Mutational analysis of a minibinder against a DUF3168 domain-containing protein

The starting design is a helical minibinder of 76 residues, modelled with its first and third helices against a DUF3168 domain-containing protein from Actinomycetes. All structures and binding effects described here are computed and would need confirmation by experiment.

Target sequence: MSTAAVPLLTAIFARLSGSAALQARGVRVYDEVPETAVTPYVTLGDPSELPSDQHDAQGLDVDLDLHVWSRYRGYKEAAEIVALLHAELDRKPLPVDGFTNVSIAAGGARYMRDPDPELRHGVAPFRVWLTVDSTP

Starting binder sequence: SEFAERIFKLLKEQMEAIFKYLRENRGYSEEELEEMAREAAEEAAEEGEGLDEDSEEAEDEVLNIAFNKFWAKANQ

Here is the predicted structure of the unmutated complex.
């Protein structure tokens, strides 16, 4: 079974790392968070993939969470960053190597409590649909 | 209640960017967003009954609940 995890995460990382809006706010995007990371930053979650049983092509239905980490008192900074993540990804074209008919949609956000009471953790879920590019 | 109204005002203030995004990209009116935010704040304050309404920790907890309830309404 084909997996989209690496090429999908690669595409999202590139899109977000190249975002002028995120850069202007000093928001770094990490796949692996370094010990020196400074809030605010965004991390990519692990994708959860399911085969699509529609149509005569191999499709994948992928759930992926993006995580926002902030130490601003309150969640205004996390919410502002979530809005930027939505603007960069929601219903925008996203080329993913090895796949066609890629679509991505934002599923809102949620605020997660963290054991560190000064750390604010926002979660922005995205849903992605992709077709395996069967062109040899 | 006065606590629910305080939570509503804080939620609205902190979600300005989300309101803007939803108006511009998801077809919500300002009035619809305010109603959803007011409902979320009222429901969150109800869940926070018994907390010390004057403490910053209780306010943060109820705001967290309200934020999540707002998004649950906006995703329907």
């Amino acid at each position: 079974m084909s997996t989209a995890a690496v090429p999908l995460l690669t595409a999202i990382f590139a899109r977000l790392s190249g975002s002028a809006a995120l850069q202007a706010r000093g928001v770094r995007v990490y796949d692996e968070v370094p010990e020196t990371a400074v809030t605010p930053y965004v991390t990519l979650g692990d994708p959860s993939e399911l085969p699509s049983d529609q149509h005569d092509a191999q499709g994948l239905d992928v759930d992926l969470d993006l995580h926002v980490w902030s130490r601003y008192r309150g969640y205004k900074e996390a919410a502002e960053i979530v809005a930027l993540l939505h603007a960069e990804l929601d219903r925008k074209p996203l080329p993913v190597d090895g796949f066609t008919n890629v679509s991505i949609a934002a599923g809102g956000a949620r605020y997660m409590r963290d054991p560190d009471p000064e750390l604010r953790h926002g979660v922005a879920p995205f849903r992605v649909w992709l077709t395996v590019d069967s062109t040899p | 209640s006065e606590f629910a109204e305080r939570i509503f005002k804080l939620l609205k203030e902190q979600m300005e960017a989300i309101f803007k995004y939803l108006r511009e990209n998801r077809g919500y009116s300002e009035e619809e967003l305010e109603e959803m935010a007011r409902e979320a704040a009222e429901e969150a304050a109800e869940e926070g009954e018994g907390l010390d309404e004057d403490s910053e920790e209780a306010e943060d907890e109820v705001l967290n609940i309200a934020f999540n309830k707002f998004w649950a309404k906006a995703n329907q």

Along binder helix 1, Q14, A17, I18 and Y21 follow a helical stretch of the target from Y75 to A87, and binder R26 pairs with target D90. On helix 3, E56 and D60 form salt bridges with target arginines, L63, F67 and W71 supply nonpolar contacts, and N64, N68 and N75 hydrogen-bond to the target backbone. Each mutant is made from, and compared with, the best design so far, called the template.

1. For the binder carrying L11A, predicted association with the target is favored over that of the starting design. Neither leucine nor alanine at this helix 1 position makes a lasting contact with the target, so the interface does not explain the gain. L11A is carried forward in the template.

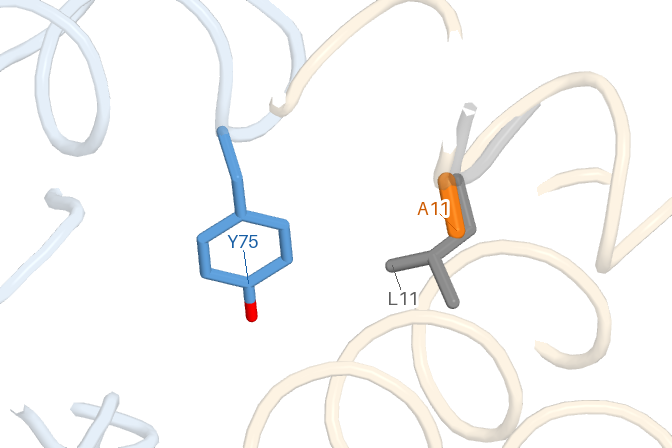
Binder mutation L11A near target Y75, with the old side chain in gray, the new one in orange and the target in blue. Dashes in these pictures mark polar contacts in a single prediction; the text counts only contacts that most of the models share.

2. The binder bearing A17I is predicted to engage the target far less tightly than the template does. Binder A17, on helix 1, rests against target E80, whereas the mutant cannot be placed reliably on the target. A branched side chain probably needs more room than this close approach allows.

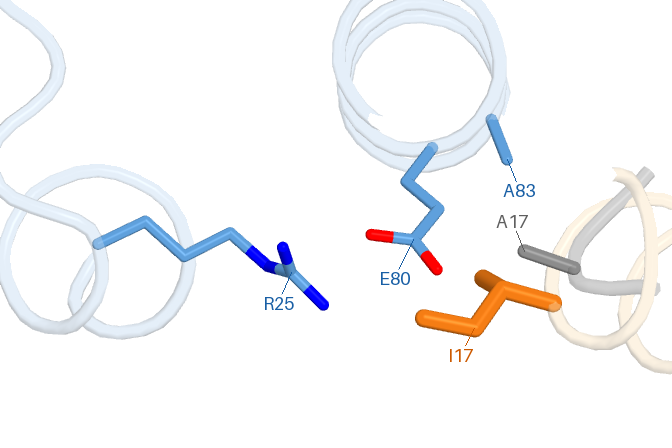
Binder mutation A17I beside target R25, E80 and A83.

3. With E13G and N25R, the modelled complex seems much more loosely bound. In the template, binder E13 grazes target K76 and binder N25 makes a backbone hydrogen bond with target R91. The mutant has no dependable binding geometry. Glycine may destabilize helix 1, and arginine may be repelled by nearby positive charge, but this pair cannot separate the effects.

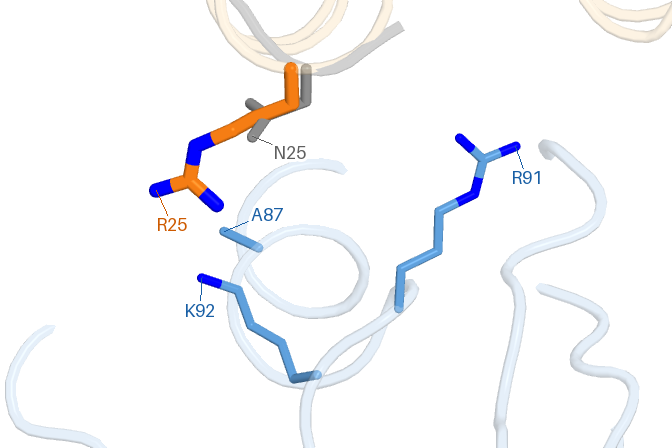
Binder mutation N25R with target A87, R91 and K92.

4. The computed verdict on Y21F with F67L is essentially unchanged binding. On binder helix 1, F21 still lies against target H86 and D90, but loses the tyrosine's hydrogen bond to D90 and its contact with target A87. On helix 3, L67 meets target Y75 and Y111 as phenylalanine does. The mutations could be neutral or could offset each other, and the template is retained.

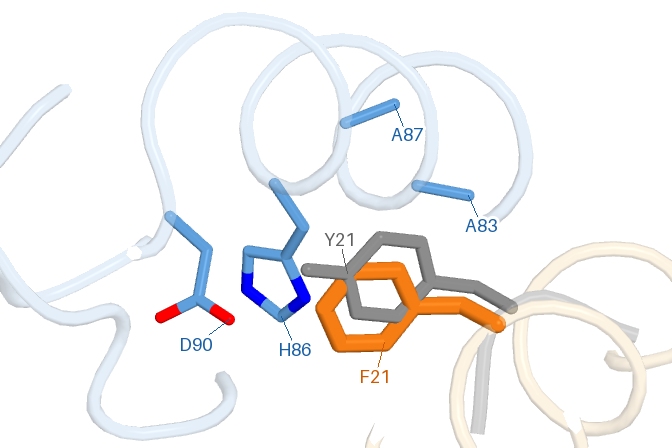
Binder mutation Y21F among target A83, H86, A87 and D90.

5. Together, D60N and Q76E are predicted to weaken binding greatly. Binder D60 forms salt bridges with target R113 and R120, which neutral N60 only brushes, and binder N64 loses its packing against target Y75 and R113. Binder residue 76, at the chain's end, has no stable contact in either form. The lost charge at position 60 is the likelier cause, although it is not isolated here.

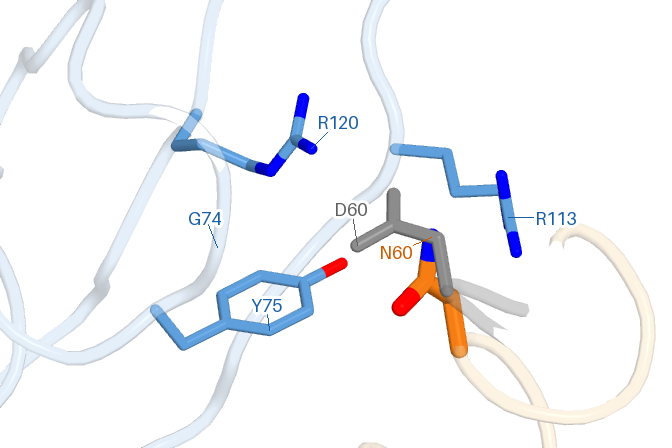
Binder mutation D60N with target G74, Y75, R113 and R120.

6. For the binder carrying R26L and D60A, computed association is strongly disfavored relative to the template. Binder R26 ordinarily pairs with target D90, lies against target R91 despite their like charges, and hydrogen-bonds to the backbone of target A106. Binder D60 holds target R113 and R120. The nonpolar replacements yield no credible bound arrangement, plausibly because both helices lose salt bridges, though each mutation's share is unknown.

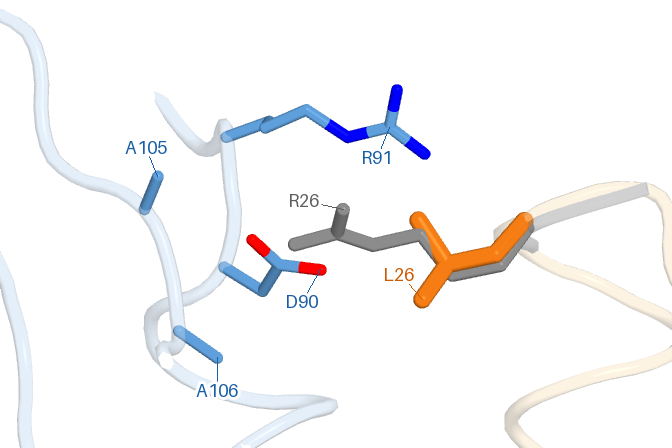
Binder mutation R26L, laid onto the earlier design's pose, near target D90, R91, A105 and A106.

7. The binder bearing F67N is expected to hold the target much less tightly than the template does. Binder F67 contacts both target Y75 and Y111, while asparagine reaches only Y111. Binder Q14 gains a contact with target Y75, but this does not compensate. A short polar side chain appears to be a poor partner for these aromatic rings.

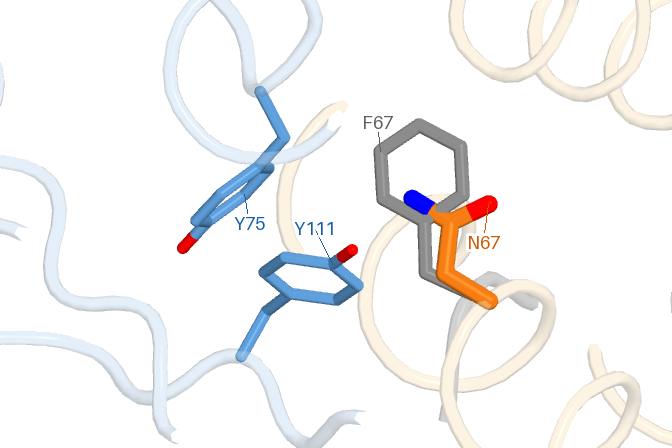
Binder mutation F67N beside target Y75 and Y111.

8. With F67Y, the predicted complex seems far more loosely bound. The ring still sits against target Y75 and Y111, although binder N64 loses its contact with target R113. The added hydroxyl may be awkward to accommodate or costly to remove from water, but the contacts explain so large a loss only in part.

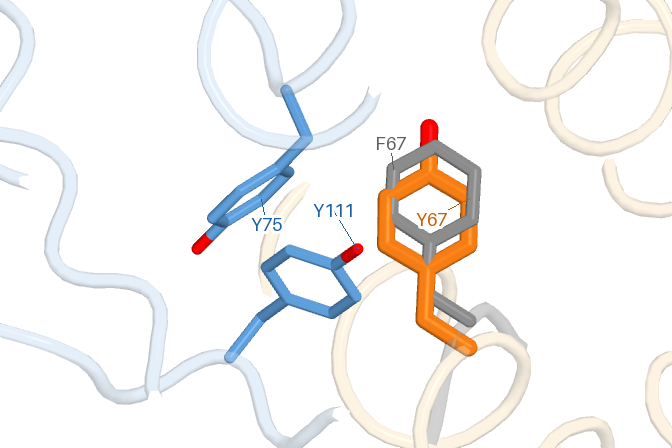
Binder mutation F67Y beside target Y75 and Y111.

9. The modelled verdict on I18Y is sharply reduced binding. Binder I18 covers a small nonpolar patch formed by target A79, V82 and A83. Tyrosine keeps only A83 of that patch and reaches target H86, forming a hydrogen bond. Elsewhere, binder R26 loses its bond to the target A106 backbone, and binder N64 leaves target R113. The bulky ring seems to disturb the seating of both helices.

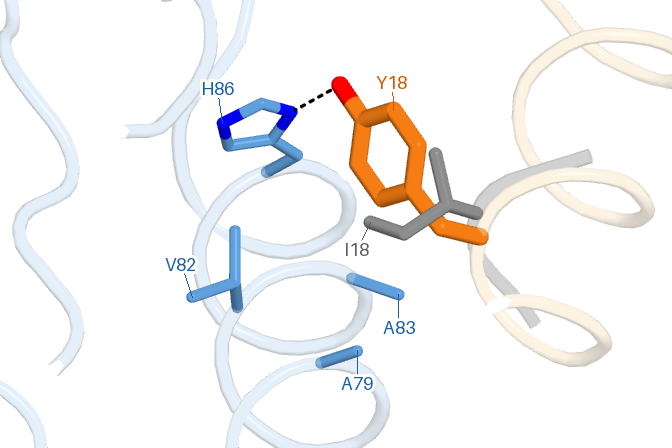
Binder mutation I18Y among target A79, V82, A83 and H86.

10. Q14P is predicted to weaken binding severely. Binder Q14 hydrogen-bonds to the backbone of target Y75 and leans on target K76, whereas the mutant finds no well-defined position on the target. Proline lacks both the side-chain amide and the backbone NH, so it probably removes that bond while distorting helix 1.

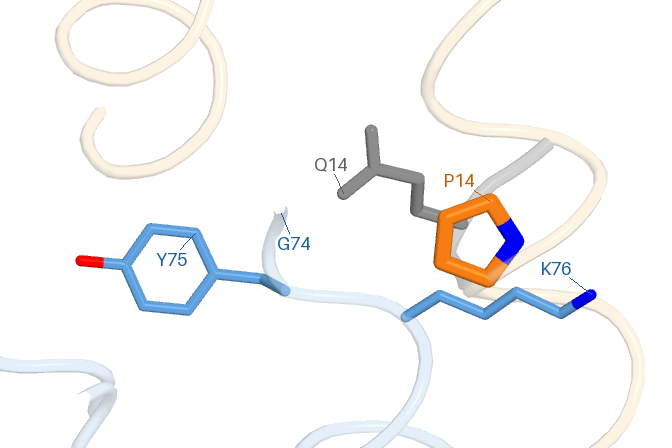
Binder mutation Q14P near target G74, Y75 and K76.

11. For the binder carrying N68K, modelled association is heavily disfavored relative to the template. Binder N68, on helix 3, hydrogen-bonds to the backbone of target Y111, in a strand. With lysine, no trustworthy placement emerges. Its longer side chain is unlikely to reproduce the amide's geometry and would bring positive charge near target R110.

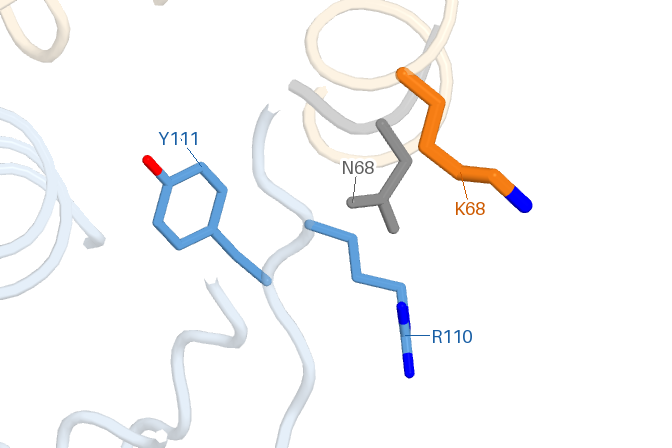
Binder mutation N68K beside target R110 and Y111.

12. The binder bearing D60Q is computed to engage the target far less tightly than the template does. Salt bridges to target R113 and R120 give way to a hydrogen bond with R120 alone. Because this mutation stands by itself, it supports the inference that a neutral amide cannot replace the carboxylate beside these arginines.

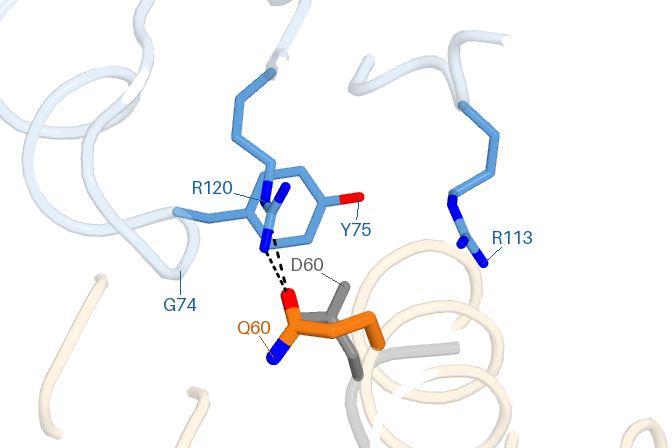
Binder mutation D60Q with target G74, Y75, R113 and R120.

13. With N25R alone, the modelled complex seems much more loosely bound. The backbone hydrogen bond with target R91 disappears, and the new arginine lies close to target K92, suggesting charge repulsion. N25R is thus sufficient for a large loss like that of mutant 3, while the effect of E13G remains unknown.

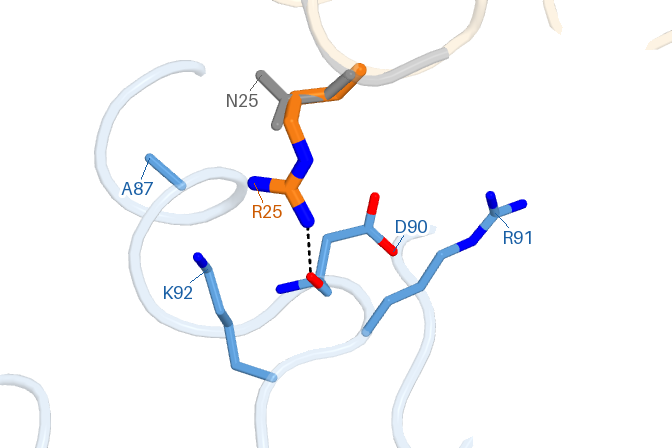
Binder mutation N25R with target A87, D90, R91 and K92.

14. The computed verdict on F67L alone is improved binding. Leucine retains the contacts with target Y75 and Y111, and its smaller, fully nonpolar side chain may fit them more comfortably than a ring does. Since the same mutation gives no net gain in mutant 4, Y21F probably carries a cost there, perhaps through the missing hydrogen bond to target D90. F67L joins L11A in the template.

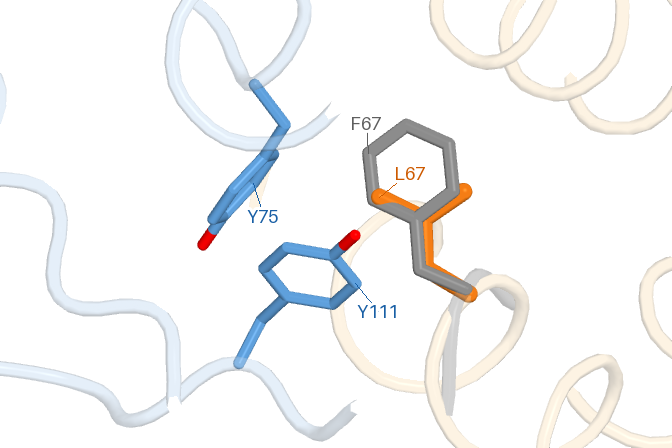
Binder mutation F67L beside target Y75 and Y111.

15. D60M is predicted to weaken binding. Methionine gives up the salt bridges to target R113 and R120 and only skims target G74, Y75 and R120. Binder Q14 gains a hydrogen bond to the target K76 backbone, and binder Y21 settles against target D90, but these do not make up the loss. Negative charge again appears to be what position 60 needs.

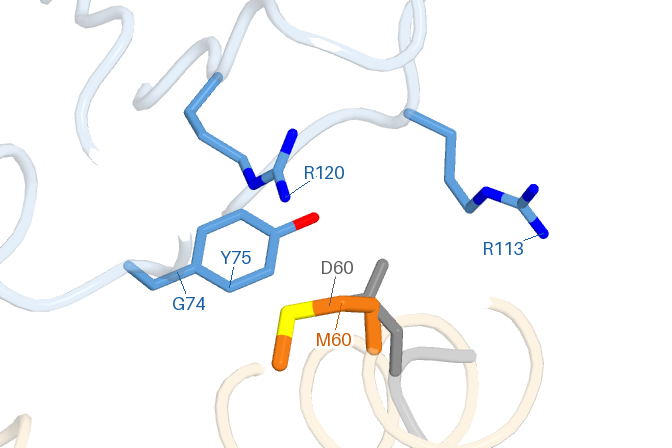
Binder mutation D60M with target G74, Y75, R113 and R120.

16. For the binder carrying Q14D and I18V, predicted association is favored over that of the template. Binder D14 preserves the bond to the target Y75 backbone and the contact with target K76, and adds packing against Y75. Binder V18 keeps target A79 but no longer reaches V82 or A83. Target K76 also gains a backbone hydrogen bond with binder E13 and a salt bridge with binder E16. Helix 1 may sit closer to the target, though this pair alone credits neither mutation. Both enter the template.

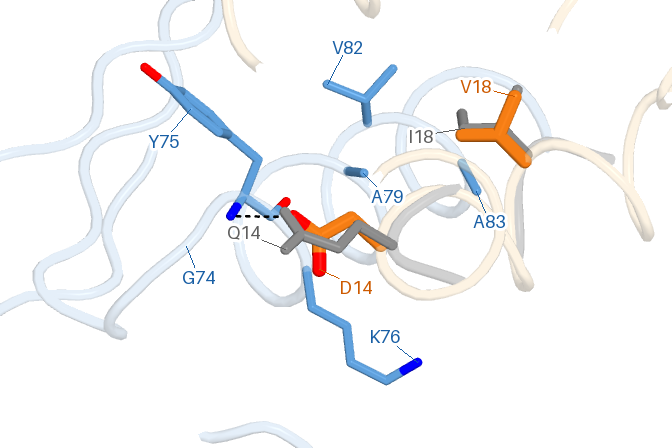
Binder mutations Q14D and I18V along target Y75, K76, A79, V82 and A83.

17. The binder bearing N25Y is expected to engage the target less tightly than the template does. The backbone hydrogen bond with target R91 persists, so the contacts offer no clear explanation. Taken with N25R, the result suggests that large side chains suit this binder position poorly, even when uncharged.

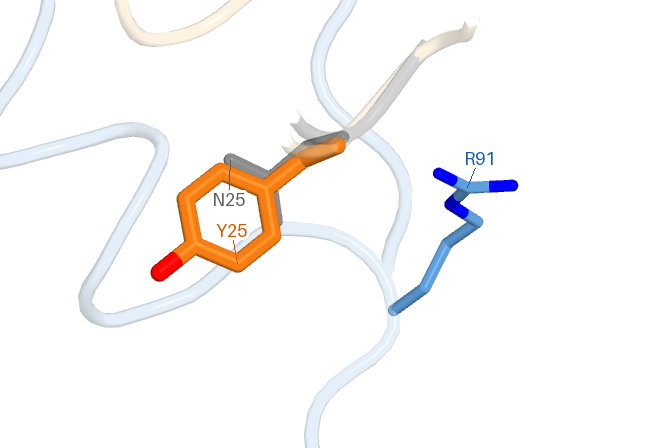
Binder mutation N25Y beside target R91.

18. With the reversion D14Q, the modelled complex seems about as tightly bound as the template. Glutamine keeps the bond to the target Y75 backbone and the contact with target K76, but not the packing on Y75. Binder E13 loses its bond to target K76, while binder M15 meets target Y111 and binder E61 pairs with target R113. This near equivalence points to I18V as the likelier source of the gain in mutant 16. The template keeps D14.

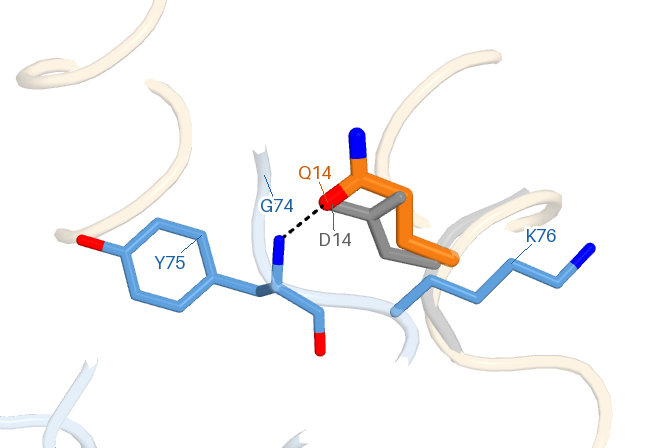
Binder mutation D14Q near target G74, Y75 and K76.

The best design overall is mutant 16, which carries L11A, Q14D, I18V and F67L. It is predicted to bind far better than the starting design, and its interface is modelled with confidence.

Final binder sequence: SEFAERIFKLAKEDMEAVFKYLRENRGYSEEELEEMAREAAEEAAEEGEGLDEDSEEAEDEVLNIALNKFWAKANQ

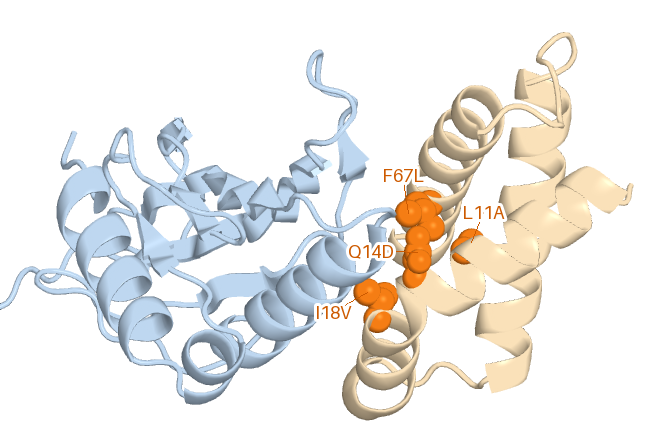
The final complex, with the target in pale blue, the binder in pale orange and the side chains that differ from the start as orange spheres.

Against this target, the predictions favor compact side chains along binder helix 1: alanine at 17 against target E80, valine at 18 against target A79, and aspartate or glutamine at 14 to bond with the target Y75 backbone. Alanine is also preferred to leucine at 11, without a steady contact. Farther along, binder Y21 and R26 engage target D90, and asparagine is the best residue tried at 25.

On helix 3, the predictions favor aspartate at 60 facing target R113 and R120, leucine at 67 against target Y75 and Y111, and asparagine at 68 for the target Y111 backbone. Binder E56, L63, N64, W71 and N75 complete this face but are untested. The changes they disfavor are added bulk at binder positions 17, 18 and 25, proline at 14, positive charge at 25 or 68, a neutral residue at 60, and a polar group at 67.